The target is a Rieske domain-containing protein from Pseudomonadota: MSEPQRLKPVFPQDPKWPGEGSSRVPFWAYTREDLYKRELERLFYANHWCYVGLEAEIPNPGDFKRTVIGERSVIMVRDPDGGINVVENVCAHCGMRFCRERHGNAKDFFCPYHQWNYSLKGDLQGVPFRRGVKQDGKVNGGMPKDFKLEEHGLTKLKVAARGGAVFASFDHDVEPFEDCACTTAR

The starting design is a 94-residue minibinder: GRLRRLHRRLARALTRAFDEVVAADDPADVAAARRRLLRELRAIDRELRRGGYSRSEVFDAGFDVLPSLVREHGRRHERAIQSLFRVFLWLRRQ

In silico complex, binder last:
């Protein structure tokens, strides 16, 4: 007989998912870790809207709630303009999670490790010593001269709200949330 | 009428699934609750089609029910609740 089995499904395959039918991936083709990562992608990250909270949890500007989508930590926050933003809780500089509270109010997001500062929309808006420090007539440290703040923001999720519930997706090509006939009755 | 019966059936199915998920001790119980919910949602979908209703007319009432259940039971079971929303949204999309 053939080679020993190397893999087990990480999750049950019920209910059936679109585009997969009833077939299973041959388990000799994937490790257990690979199957788990594929299920996370199908269930949480690709072409799906995920519930992240209620609007009522963040009624005032700067109110935020930390939650998870799959294994990824995200923050739902009320923007001062009245909108709702969802950003990933991973600093673009050091890769550390910067928000430890499950909820609160903030004017911006700080990474405590290197004090990178982000707006509530997830845009990088401040870094300490960007142009270096002057010592004995010389400039030391600092960021590269071609450093652009706009290239180093937090991961931003697509956001939709319906019925007081908030949904987000890592997939910006996700099918529109409001694609039923009732939303097109114009 | 039939639409009200479908809305009540949907509310019961969602409430039951939510209660089962909140009471669940392990992932297998959550998965079982999801399977039961999907089975009920498919049955509701078949009935609404026979009655000439759109999915919107029936399933959008779910957005009135699920947020209330989340508020009532707190955030303790948020991952499992996300899983229920995923089943509901998946069927609505079909």
């Amino acid at each position: 007989m053939s080679e020993p089995q190397r893999l087990k499904p990480v999750f049950p395959q019920d209910p059936k998912w679109p585009g997969e039918g009833s077939s299973r991936v041959p388990f000799w083709a994937y490790t257990r870790e690979d199957l788990y990562k594929r299920e996370l992608e199908r269930l949480f990250y690709a072409n799906h809207w995920c519930y992240v909270g209620l609007e009522a949890e963040i009624p005032n500007p700067g109110d935020f709630k930390r939650t998870v989508i799959g294994e990824r930590s995200v923050i739902m926050v009320r923007d001062p303009d009245g909108g709702i933003n969802v950003v990933e809780n991973v600093c673009a500089h050091c890769g550390m999670r910067f928000c430890r509270e499950r909820h609160g109010n903030a004017k911006d997001f700080f990474c405590p490790y290197h004090q990178w500062n982000y707006s509530l929309k997830g845009d990088l808006q401040g870094v300490p010593f960007r142009r270096g420090v002057k010592q004995d007539g010389k400039v030391n440290g600092g960021m590269p001269k071609d450093f652009k703040l706009e290239e180093h923001g937090l991961t931003k999720l697509k956001v939709a709200a319906r019925g007081g519930a908030v949904f987000a997706s890592f997939d910006h090509d996700v099918e529109p949330f409001e694609d039923c006939a009732c939303t097109t009755a114009r | 009428g039939r639409l009200r019966r479908l809305h009540r059936r949907l509310a019961r199915a969602l409430t039951r699934a939510f209660d089962e998920v909140v009471a669940a001790d392990d992932p297998a119980d959550v998965a079982a609750a999801r399977r039961r919910l999907l089975r009920e949602l498919r049955a509701i979908d078949r009935e609404l089609r026979r009655g000439g209703y759109s999915r919107s007319e029936v399933f959008d009432a779910g957005f009135d029910v699920l947020p209330s259940l989340v508020r009532e039971h707190g955030r303790r079971h948020e991952r499992a609740i996300q899983s229920l929303f995923r089943v509901f949204l998946w069927l609505r999309r079909q």

The site is a largely hydrophobic surface that includes target Y51, L54, F167 and F177, bordered by the charged E57, K65, R162 and E175. The binder covers it with helices 3 and 4. All structures and binding changes here are computational predictions, not experimental observations. Mutations always refer to the binder, and each design is built on and compared with the baseline, the best design so far.

Say we engineer S56R into the binder. Gain, loss, or no real change in predicted binding?

Prediction: Gain. In helix 3, the short serine only grazes target C180 and C182, whereas arginine packs against C182, and the binder shifts its position. No salt bridge appears, so the benefit may come from reach more than charge. S56R joins the baseline.

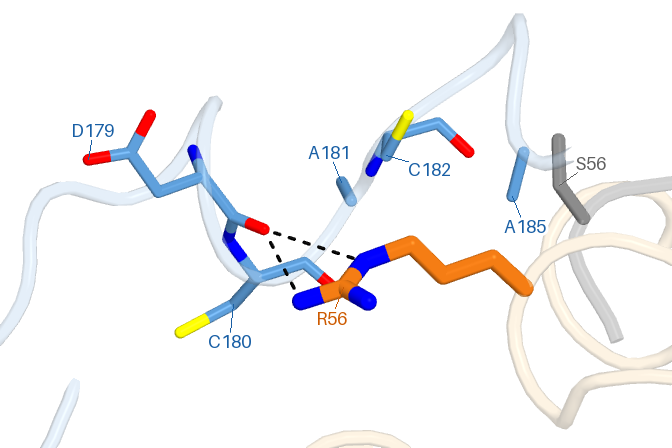
S56R near target C180, A181 and C182, with the old side chain in gray, the new one in orange and target residues in blue. In every panel, a dashed line is a polar contact in that particular model; the discussion ignores those that don't recur across predictions.

What does F85W/R92L do to modelled affinity for the target?

Prediction: Lowers it sharply. In helix 4, binder F85 lies against target Y51 and F167, while binder R92 touches target A181 and sits near the like-charged R162. The variant cannot be placed reliably on the target. Tryptophan may be too bulky for the aromatic patch, but the effects of the two mutations cannot be separated.

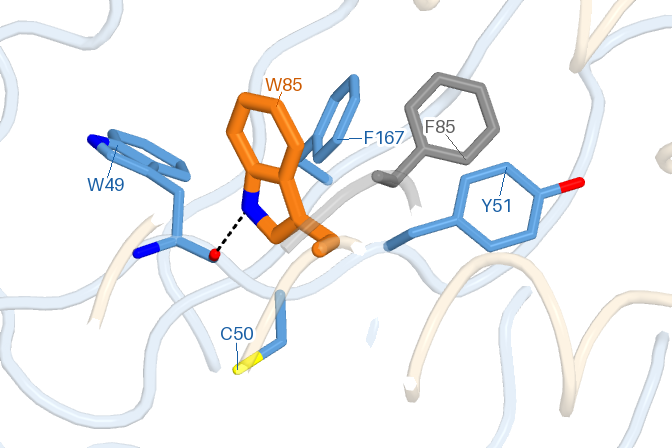
F85W beside target W49, Y51 and F167.

Is the E57I/F85Y variant expected to show enhanced affinity over the baseline?

Prediction: No, greatly diminished. The model finds no dependable binding arrangement. Binder E57, in helix 3, has no lasting contact to lose, so suspicion falls on F85Y. Tyrosine would bring a hydroxyl into the nonpolar contact with target Y51 and F167, a costly addition if it finds no hydrogen-bond partner.

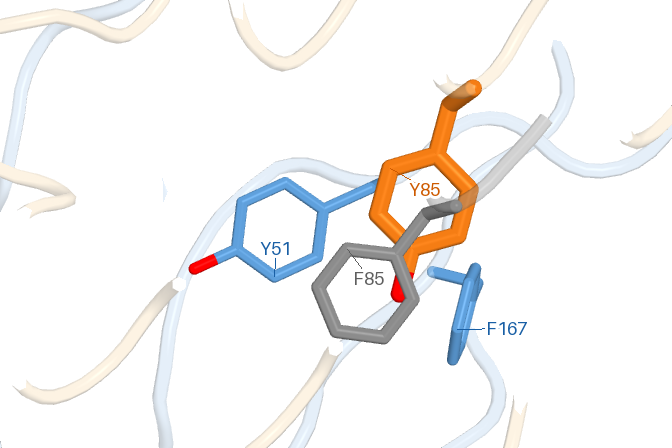
F85Y beside target Y51 and F167.

Does computed binding rise after R35W/R56V?

Prediction: No, it falls. Binder R35, in helix 2, only brushes target F11, and binder R56 rests on target C182. Neither replacement holds a contact, and the binder moves. Valine, like the original serine, is probably too short at position 56, though R35W may contribute.

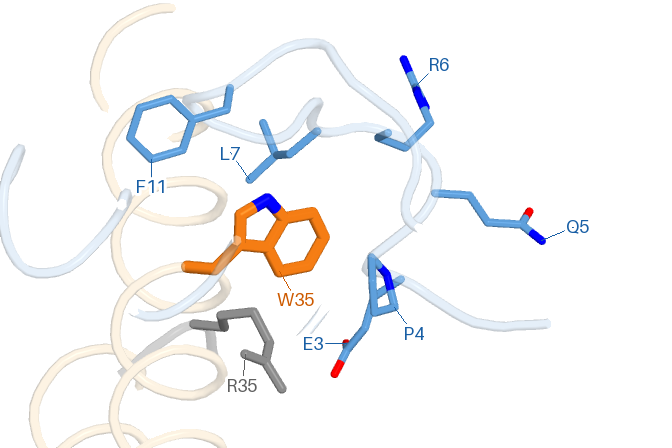
R35W with target residues E3 through L7 and F11.

Suppose we introduce R71Q/F85A. Is the expected result a gain, a loss, or no real change?

Prediction: A large loss. In the baseline, binder R71 reaches from helix 3 to target L54, and binder F85 meets target Y51 and F167. The variant has no trustworthy placement. Removing the aromatic ring plausibly leaves a hollow in the interface. Larger, more polar and smaller replacements for F85 have now all fared badly, although always alongside another mutation.

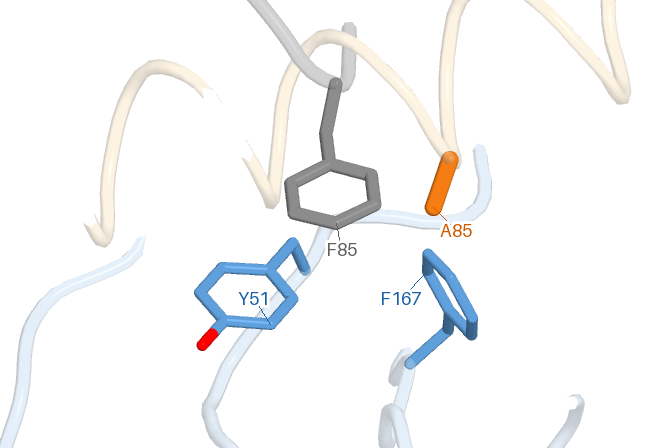
F85A near target Y51 and F167, with the variant overlaid on the baseline pose.

What does I81A do to predicted affinity?

Prediction: Lowers it greatly. Binder I81 sits one turn from F85 in helix 4 and presses against target Y51. With alanine there, the model no longer docks the binder convincingly. This mutation stands alone, so the loss is its own, and it suggests that the target's ring needs more cover than a methyl group supplies.

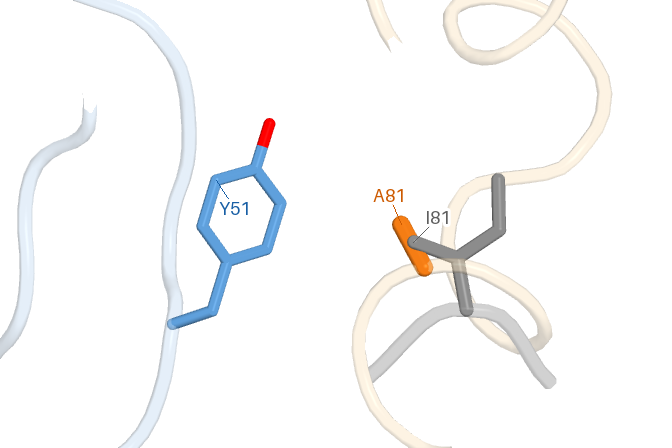
I81A beside target Y51.

Does V70F/R93L show enhanced affinity over the baseline in the model?

Prediction: No, much diminished. Binder V70, in helix 3, touches target L54. Binder R93, in helix 4, hydrogen-bonds to the backbone of target N47 and forms a salt bridge with target E175. Leucine can do neither, and phenylalanine may crowd position 70. Either could explain why the variant's placement is uncertain.

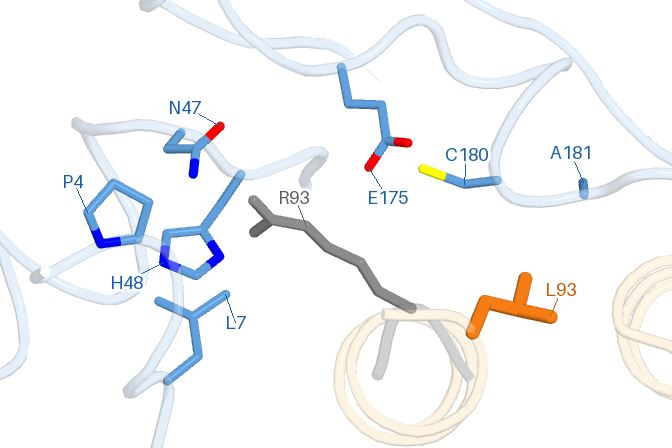
R93L near target N47, H48 and E175, with the variant superimposed on the baseline pose.

Does predicted binding rise after R42V?

Prediction: No, it falls. Binder R42, in helix 2, has no persistent target partner in this baseline. The valine makes glancing contact with target V25 as the binder changes position. These contacts do not explain the loss.

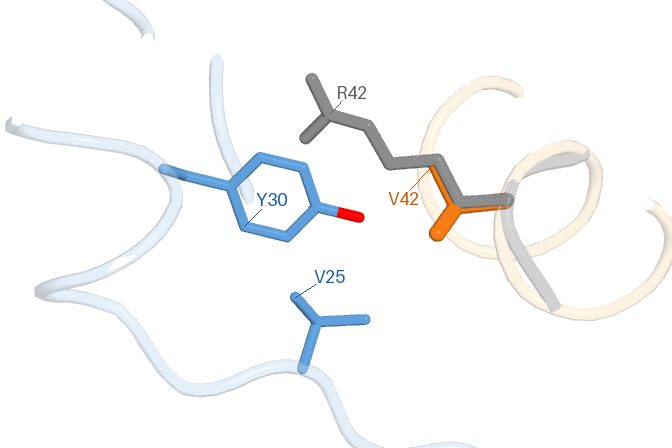
R42V near target V25 and Y30, with the old binder overlaid on the new pose.

Say we build E78I/F85W/W90M into helix 4. Gain, loss, or no real change in modelled binding?

Prediction: A large loss. Binder E78, though near the like-charged target E57, forms a salt bridge with target K65 and a hydrogen bond with target T67. Isoleucine can keep neither. F85W again enlarges the ring facing target Y51 and F167, while binder W90 has no regular contact here. No reliable complex emerges, and the first two mutations are the likelier causes.

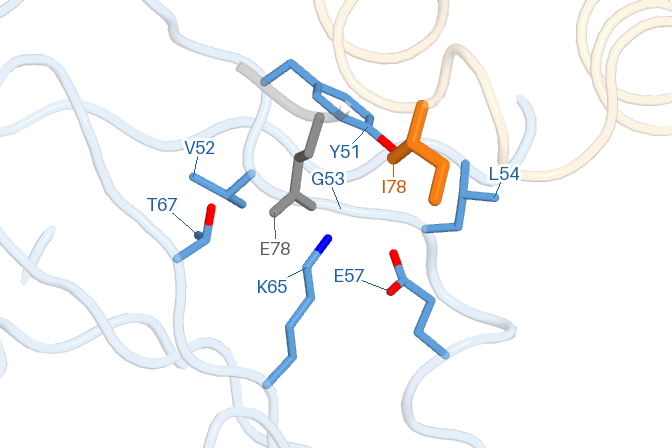
E78I near target E57, K65 and T67, with the variant laid over the baseline pose.

What does P67V/R86N/R92A do to computed affinity?

Prediction: Raises it greatly. In helix 4, binder R86 lies against target L43 and F44. Asparagine instead meets target F44 and H48, and its backbone hydrogen-bonds to H48. R92A removes a positive charge from beside target R162, plausibly easing repulsion, and exchanges contact with target A181 for F11. Position 67, in helix 3, only skims the target with either side chain.

The binder also shifts, engaging the start of helix 2: binder P27 meets target Y36, binder A28 rests on target R32, and binder D29 forms a salt bridge with that arginine. Binder Q82 gives up its packing against target Y51. No single mutation can be credited, and all three enter the baseline.

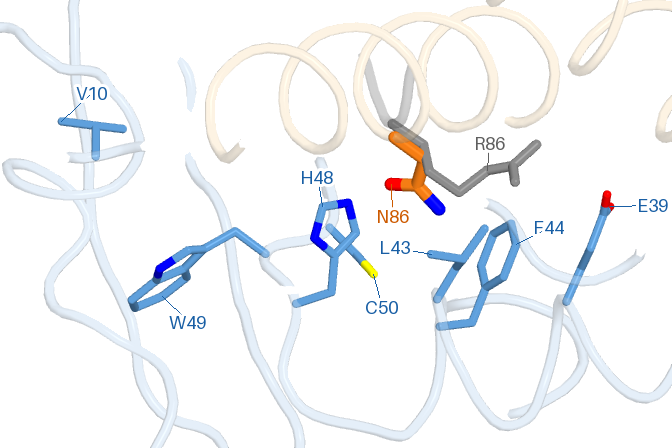
R86N among target L43, F44 and H48.

Is L89M/Q94Y predicted to show enhanced affinity over the baseline?

Prediction: No, diminished. Binder L89, in helix 4, touches target F167 and F177, but methionine keeps only F177. At the binder's tail, Q94 rests on target P12, whereas tyrosine merely grazes target T184. Hydrogen bonds from binder Q82 to the target G70 backbone and from binder R93 to target N47 also disappear. Branched leucine may fit the aromatic surface better, though the tail mutation could matter too.

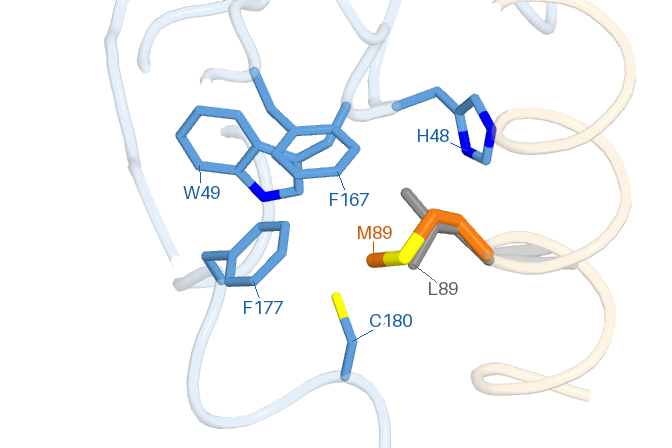
L89M beside target W49, F167 and F177.

Does modelled binding rise after D29K/V70M/I81M?

Prediction: No, it falls steeply. D29K replaces the salt-bridge partner of target R32 with a like charge that holds no contact. The methionines preserve packing on target Y51, and binder M70 keeps target L54 while adding A165. As the binder moves, its N86 gains target C50, but its A28 leaves target R32 and its Q82 loses the bond to the target G70 backbone. The charge reversal is the clearest suspect, although the methionines may fit less well despite retaining contact.

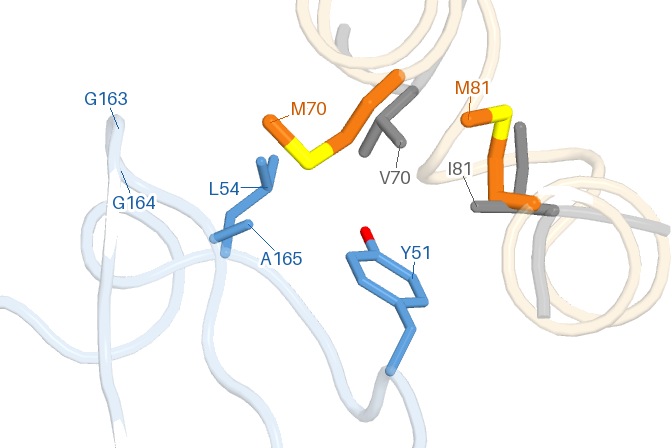
V70M and I81M near target Y51, L54 and A165.

Suppose the binder receives R75K/N86L. Gain, loss, or no real change in predicted binding?

Prediction: Gain. Leucine at position 86 keeps the contacts with target F44 and H48 and adds target W17 and L43. The hydrogen bond to H48 survives, since it uses the binder's backbone. In helix 3, R75K gives up only a faint contact with target E57. Elsewhere, binder R35 gains target L35 and binder R93 pairs with target E175, while binder Q82 loses its bond to the target G70 backbone. Better filling of a hydrophobic pocket is the likely explanation, though N86L is not tested alone. Both mutations are carried forward.

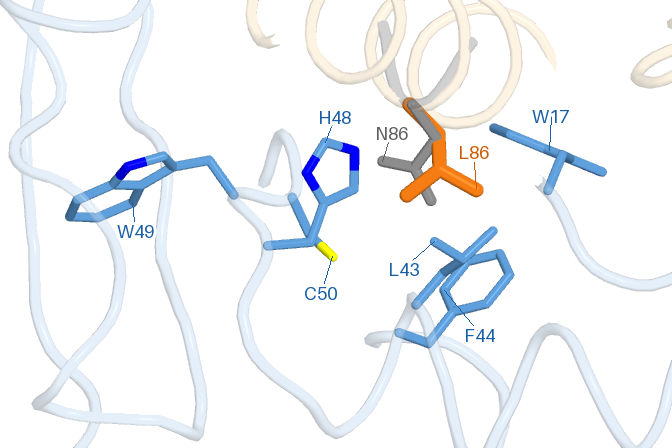
N86L among target W17, L43, F44 and H48.

What does D60S do to expected affinity?

Prediction: Leaves it about unchanged. Binder D60, in helix 3, forms a salt bridge with target R162, which serine scarcely reaches. The pair apparently contributes little, perhaps because water competes well for both charges. The baseline keeps D60.

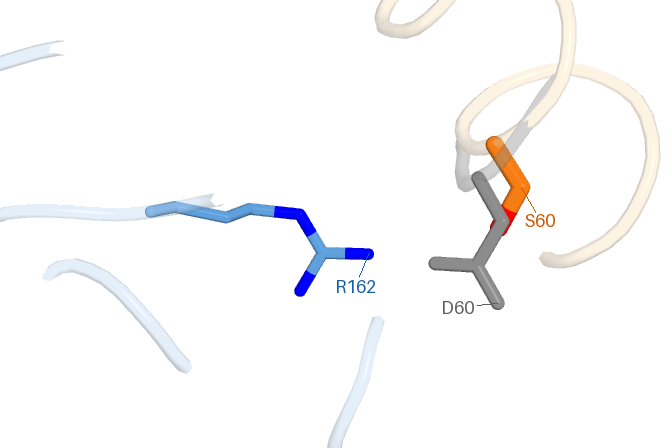
D60S beside target R162.

Does R34L/F63M/L86I show enhanced computed affinity over the baseline?

Prediction: No, strongly diminished. Binder R34, in helix 2, lies against target W17 and F44 and forms a salt bridge with target E39. Leucine trades all of this for target W28. Isoleucine at 86 retains target L43 and F44 but loses W17 and H48, including the hydrogen bond. In helix 3, F63M keeps target R162 and F167 and adds F177.

The binder shifts, gaining bonds from its R56 to target E178 and from its R71 to the target G163 backbone, while its residues 27 to 29 lose target Y36 and R32. The lost contacts point toward R34L and L86I without isolating either.

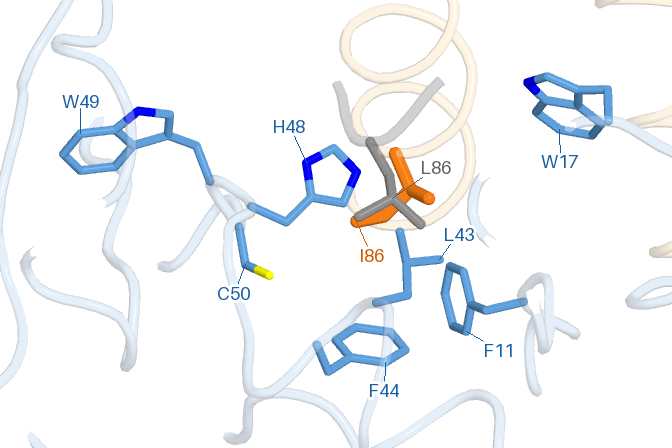
L86I with target W17, L43, F44 and H48.

Is binding predicted to rise after A31I/W90N/R93P?

Prediction: No, it falls. Binder W90 now spreads across target P15, K16, W17 and H48, whereas asparagine offers only a hydrogen bond to H48. R93P erases contacts with target N47, H48, E175 and C180, and proline may distort the end of helix 4. In helix 2, A31I exchanges target Y36 for L35 and E39. In the shifted complex, binder F59 and Q82 gain packing, but binder R34 and R35 lose some. The helix 4 mutations seem the likeliest cause.

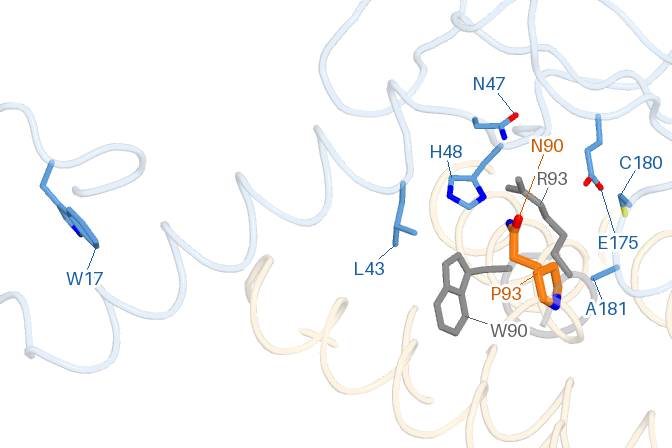
W90N and R93P near target W17, N47, H48 and E175.

Say we engineer R35W alone into the baseline. Gain, loss, or no real change in modelled binding?

Prediction: No real change. Binder R35 touches target W17 and L35. Tryptophan keeps target W17 and swaps L35 for E20 and F27, while binder A28 picks up target E33. This looks like an even exchange, so R35 stays. The result also hints that R56V drives the loss in R35W/R56V, although the binder sits differently there.

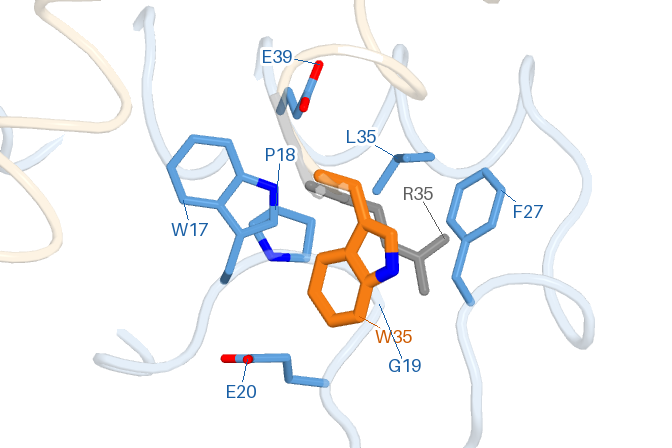
R35W near target W17, E20, F27 and L35.

The best design overall carries S56R/P67V/R75K/R86L/R92A and is predicted to bind far better than the start, with a confidently modelled interface: GRLRRLHRRLARALTRAFDEVVAADDPADVAAARRRLLRELRAIDRELRRGGYSRREVFDAGFDVLVSLVREHGKRHERAIQSLFLVFLWLARQ

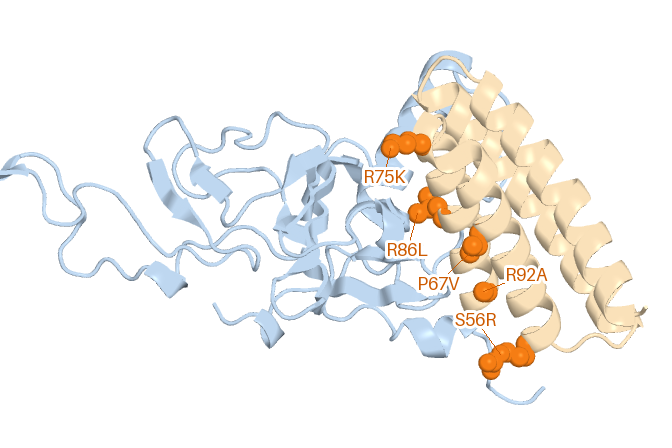
The whole final complex, with the target in pale blue, the binder in pale orange and side chains that differ from the start as orange spheres.

Against this target, the predictions favor a closely fitted hydrophobic face on helix 4. Binder I81 and F85 cover target Y51, with help from V70 in binder helix 3, and binder F85 and L89 share target F167. Leucine is the preferred residue tried at position 86, facing target W17, L43, F44 and H48, and binder W90 extends that surface. The evidence is most direct for I81, since the other positions change only in combination.

Around this core, the favored designs match charges: binder D29 with target R32, binder R34 with target E39, binder E78 with target K65, and binder R93 with target E175. They also have a long arginine at 56, a small neutral residue at 92, arginine retained at 42, and helix 2 seated against target R32 and Y36. Binder positions 35 and 60 tolerate the single replacements tried. The predictions disfavor shrinking binder I81, and they weigh against combinations that replace F85, reverse the charge at 29, or exchange the charged residues at 34, 78 or 93 for nonpolar ones.